Scientist: The target is a Bacteroidota protein annotated as "Zn-ribbon-containing, possibly RNA-binding protein and truncated derivatives": MKKEHTARRADTYTLKEAISELLNAYKLRGKFNETYLVASWSRIMGTAIANRTGRIYISNRKLFVQITSAPLKNELAMSKSKIIEILNREAREDVLDDVIFI

The starting nanobody, numbered sequentially along its chain, is: QVQLQESGGGLVQAGGSLRLSCTTSGLTSNIKVLSWFRQAPGEEREFVGAILRADDGTDYADSVKGRFTISRDNAKNTFYLQMNSLKTEDTAVYYCAASTLLFPKPEEEYAYWGQGTQVTVSS

Colleague: Every structure and outcome here is a model's prediction, not an experimental result.

Scientist: Where does E109D in the binder's CDR3 land relative to the starting design?

Colleague: Above it in the predictions, so it carries forward. The side chain shortens and stays acidic. Neither version steadily touches the target, so the contacts don't explain the gain.

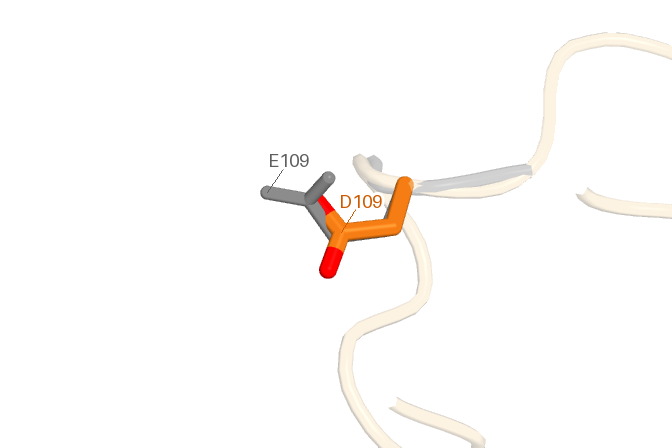
E109D has no target residue near enough to draw; close-ups show old side chains in gray, new ones in orange and target residues in blue. Throughout, dashed lines are the polar contacts of just the one model drawn; the text follows the consensus of the predictions, so the two can differ.

Scientist: Does adding K105E and P106K in CDR3 retain, exceed or fall short of that design's binding?

Colleague: It is predicted to exceed it, and both swaps stay. K105 has no steady contact, whereas E105 forms salt bridges with the target's K82 and R89. Position 106 makes no lasting contact either way. The pose shifts: binder F103 gains target I49 and L76, binder D55 adds a backbone hydrogen bond to R52, and binder L101 leaves K82. An acid plausibly suits this basic patch, though neither swap is tested alone.

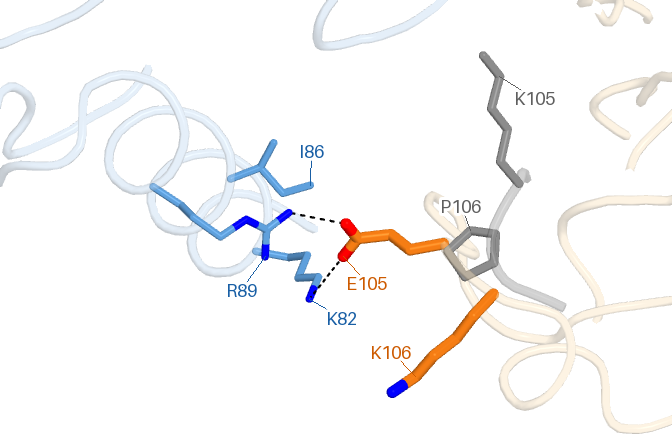
K105E and P106K are shown with target K82, I86 and R89.

Scientist: Is L102F with E105R a gain, a loss or neutral for binding?

Colleague: A predicted loss. F102 keeps leucine's packing against target E75 and L76 and adds I49 and S79, but R105 loses the salt bridges. The binder shifts, and its K32 and A54 stop packing against E75 and P71, respectively. Arginine may be repelled by the basic patch, but the phenylalanine could also contribute.

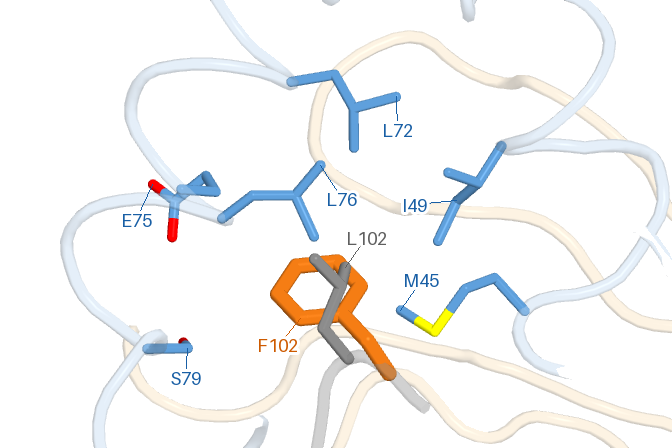
L102F is shown with target I49, E75, L76 and S79.

Scientist: Is binding enhanced by L52V and G57H in CDR2?

Colleague: No, predicted binding is greatly diminished. Beforehand, L52 rests against target A48, and G57 just grazes A48 and R52. The variant has no reliable placement, so there are no new contacts to read, and this step can't separate the swaps.

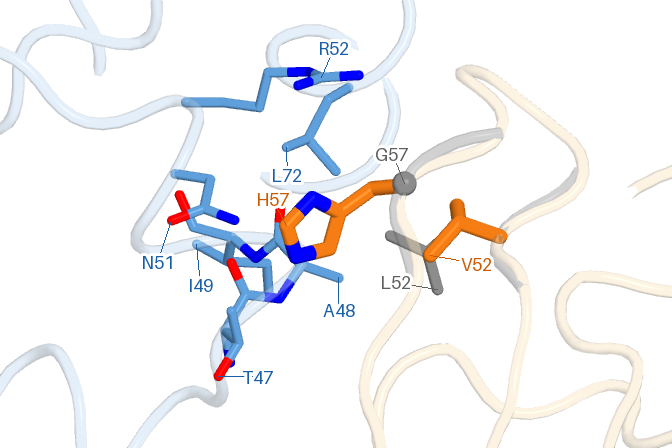
L52V and G57H are overlaid on the earlier pose, near target A48, R52 and L72.

Scientist: Where does F103Y land relative to the best design so far?

Colleague: Far below it, as modelled. F103 in CDR3 sits among the target's hydrophobic M45, I49, L76, I83 and I86. Tyrosine loses I49 and L76 and picks up K82. The pose moves, costing the binder its E105 salt bridges and the backbone hydrogen bond from its T58 to target A48. The added hydroxyl probably fits poorly in such a greasy site.

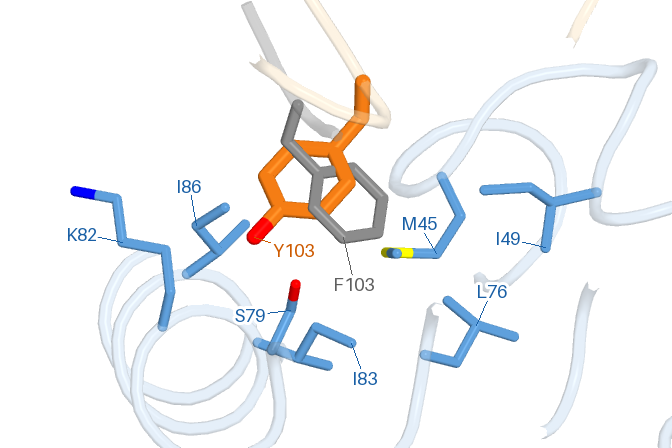
F103Y is shown with target M45, I49, L76, K82, I83 and I86.

Scientist: Does D59G with F103S match, exceed or fall short of the best design so far?

Colleague: Its computed binding falls short. D59 in CDR2 lies against target G46 and T47 and hydrogen-bonds to T47's backbone and side chain, while glycine only brushes that area. S103 keeps just M45 of the hydrophobic patch. In the shifted pose, the binder's backbone finds new hydrogen bonds to target N51 and T47, but the A48 bond and K82 salt bridge go. Either swap could be costly.

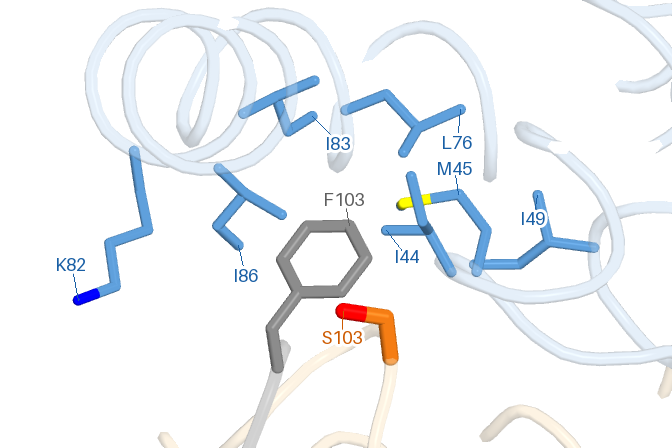
F103S is shown with target M45, I49, L76, I83 and I86.

Scientist: How would you label D55G in CDR2: gain, loss or neutral?

Colleague: A loss in predicted binding. D55 makes a salt bridge and a backbone hydrogen bond with target R52, and also hydrogen-bonds to S69. Glycine hardly reaches either. Elsewhere, binder A54 gains target E75 and binder F103 loses L76, but the missing polar network is the likelier cause.

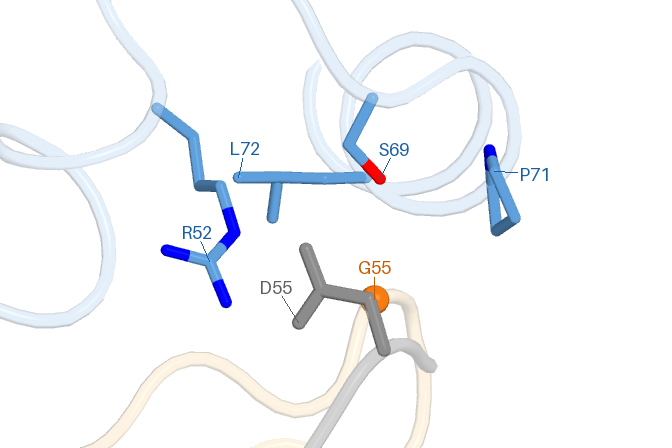
D55G is shown with target R52, S69, P71 and L72.

Scientist: Does G57W enhance binding?

Colleague: No, it is expected to weaken it sharply. Glycine skims target A48 and R52, and with tryptophan the model finds no convincing pose. There may be no room for a large ring so near the target's helix.

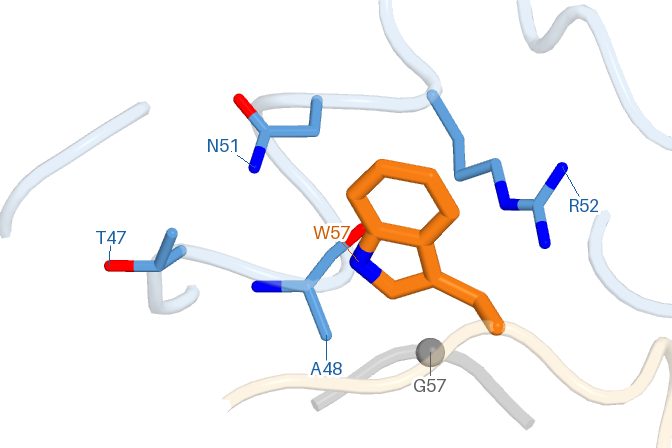
G57W is shown with target T47, A48, N51 and R52.

Scientist: And where does G57Y land?

Colleague: Far below the best design so far in the predictions. Glycine's light contact again gives way to an uncertain pose. Tyrosine is smaller than tryptophan, but presumably still crowds the site.

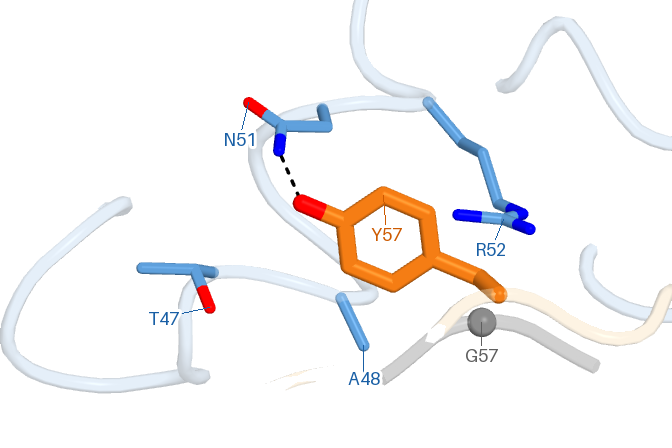
G57Y is shown with target T47, A48, N51 and R52.

Scientist: With T58W and D59Q in CDR2, is binding retained, exceeded or reduced?

Colleague: Reduced, the model predicts. W58 keeps threonine's backbone hydrogen bond with target A48 and adds packing against T47. Q59 still touches T47, but loses aspartate's hydrogen bonds and its G46 contact. Those bonds may matter more than the added packing, though neither swap is isolated.

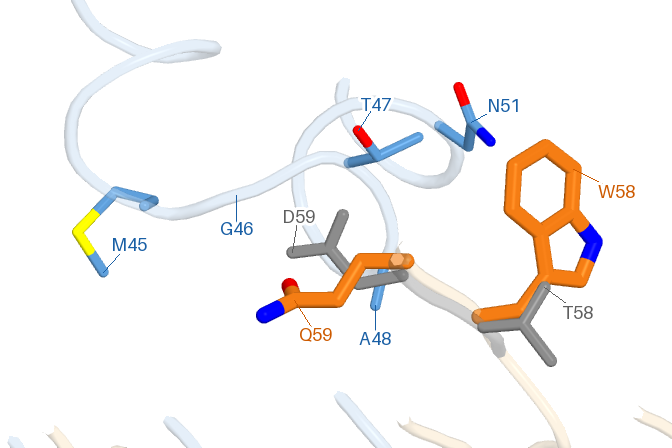
T58W and D59Q are shown with target G46, T47 and A48.

Scientist: Is G57Q a gain, a loss or neutral?

Colleague: A large predicted loss, with no dependable pose. Even a flexible polar side chain fails where glycine sits beside target A48 and R52, so rings aren't the whole problem. Space may be tight, or the loop may need a backbone shape that glycine adopts most easily.

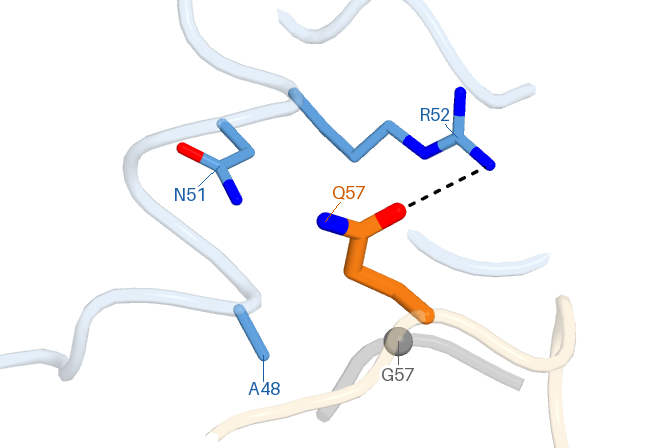
G57Q is shown with target A48, N51 and R52.

Scientist: Is binding enhanced by F103L?

Colleague: Yes, predicted binding improves, and this becomes the best design so far. Leucine keeps target M45, I83 and I86 while giving up I49 and L76, and binder E105 now also leans against I86. A smaller nonpolar side chain may settle more comfortably here despite its shorter reach.

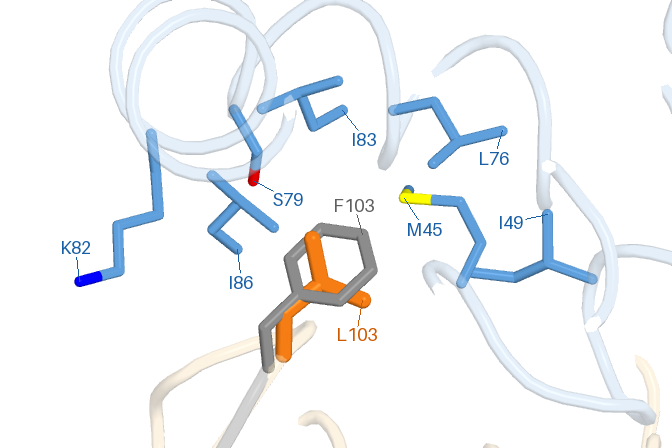
F103L is shown with target M45, I49, L76, I83 and I86.

Scientist: Where does A54V in CDR2 land against that design?

Colleague: About on par in the predictions, so alanine stays. A54 touches target P71, and valine extends to L72 and E75 as well. The extra contact brings no evident benefit.

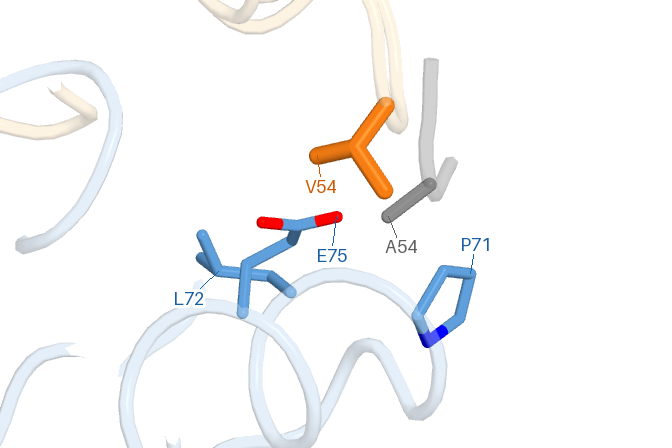
A54V is shown with target P71, L72 and E75.

Scientist: Does A54I retain, exceed or fall short of the binding with alanine?

Colleague: It is predicted to fall short. Like valine, isoleucine adds target L72 and E75 to the P71 contact, so the contacts alone don't explain the difference. Perhaps the site tolerates valine's bulk but no more.

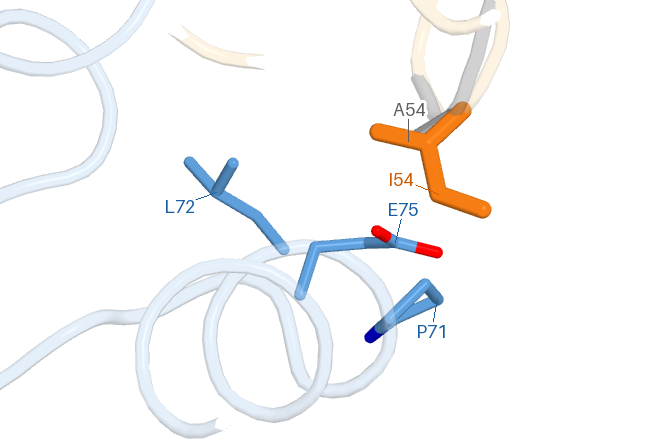
A54I is shown with target P71, L72 and E75.

Scientist: Gain, loss or neutral for L103I?

Colleague: Neutral, as computed, so leucine stays. Isoleucine meets the same target residues, M45, I83 and I86. Binder L102 gains target L72, while binder E105 loses its bridge to K82. The patch seems to accept either branching pattern at this size.

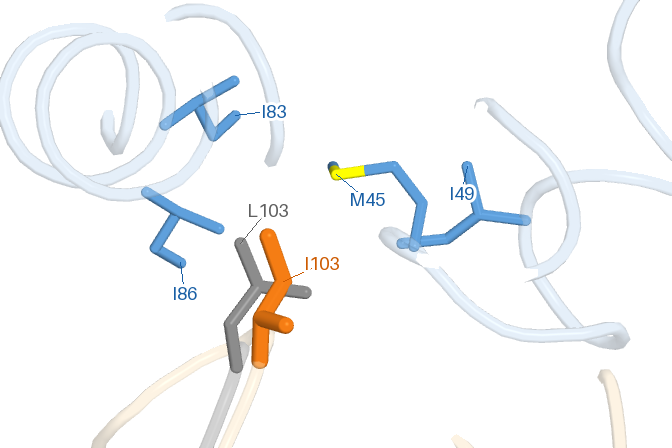
L103I is shown with target M45, I49, I83 and I86.

Scientist: Does L103G enhance binding?

Colleague: No, modelled binding drops steeply, and the binder can't be placed with confidence. Glycine has no side chain to set against target M45, I83 and I86, which suggests that leucine serves as an anchor.

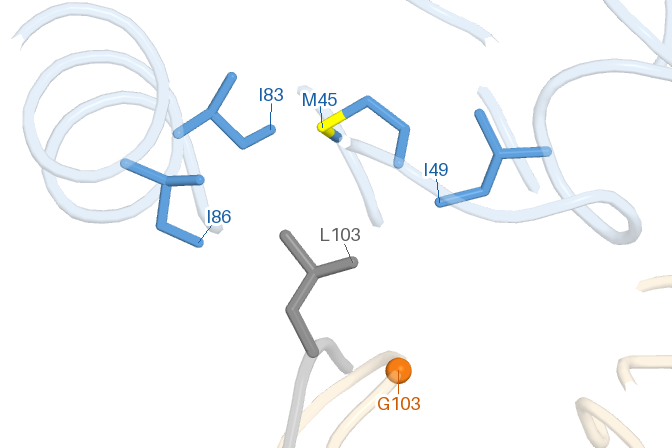
L103G is overlaid on the earlier pose, near target M45, I49, I83 and I86.

Scientist: Which design is best overall?

Colleague: The one carrying F103L, K105E, P106K and E109D. It ranks far above the start, with a confidently predicted interface: QVQLQESGGGLVQAGGSLRLSCTTSGLTSNIKVLSWFRQAPGEEREFVGAILRADDGTDYADSVKGRFTISRDNAKNTFYLQMNSLKTEDTAVYYCAASTLLLPEKEEDYAYWGQGTQVTVSS

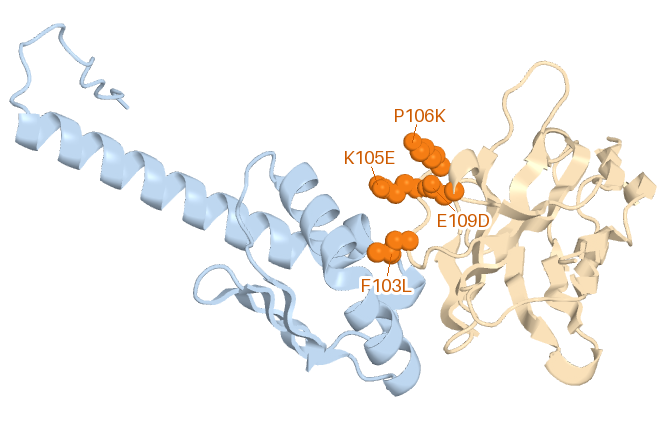
The final complex shows the target in pale blue and the binder in pale orange, with side chains changed from the start as orange spheres.

Scientist: What does this target want from a binder?

Colleague: In CDR3, the predictions favor leucine or isoleucine at 103 against target M45, I83 and I86, and glutamate at 105 facing K82 and R89. Binder L102 packs against target E75 and L76, and K32 in CDR1 pairs with E75, though neither is tested alone. Binder K106 and D109 are kept without steady contacts.

In CDR2, they favor a small side chain at 54 beside target P71, aspartate at 55 for R52 and S69, glycine at 57, and probably aspartate at 59 for T47. The binder's L52 and the backbone of its T58 hold target A48.

They argue against replacing the binder's G57, removing the acid at 55, enlarging 54 to isoleucine, or putting tyrosine or glycine at 103. Serine at 103 and a positive charge at 105 also look unfavorable, though that evidence comes from paired swaps.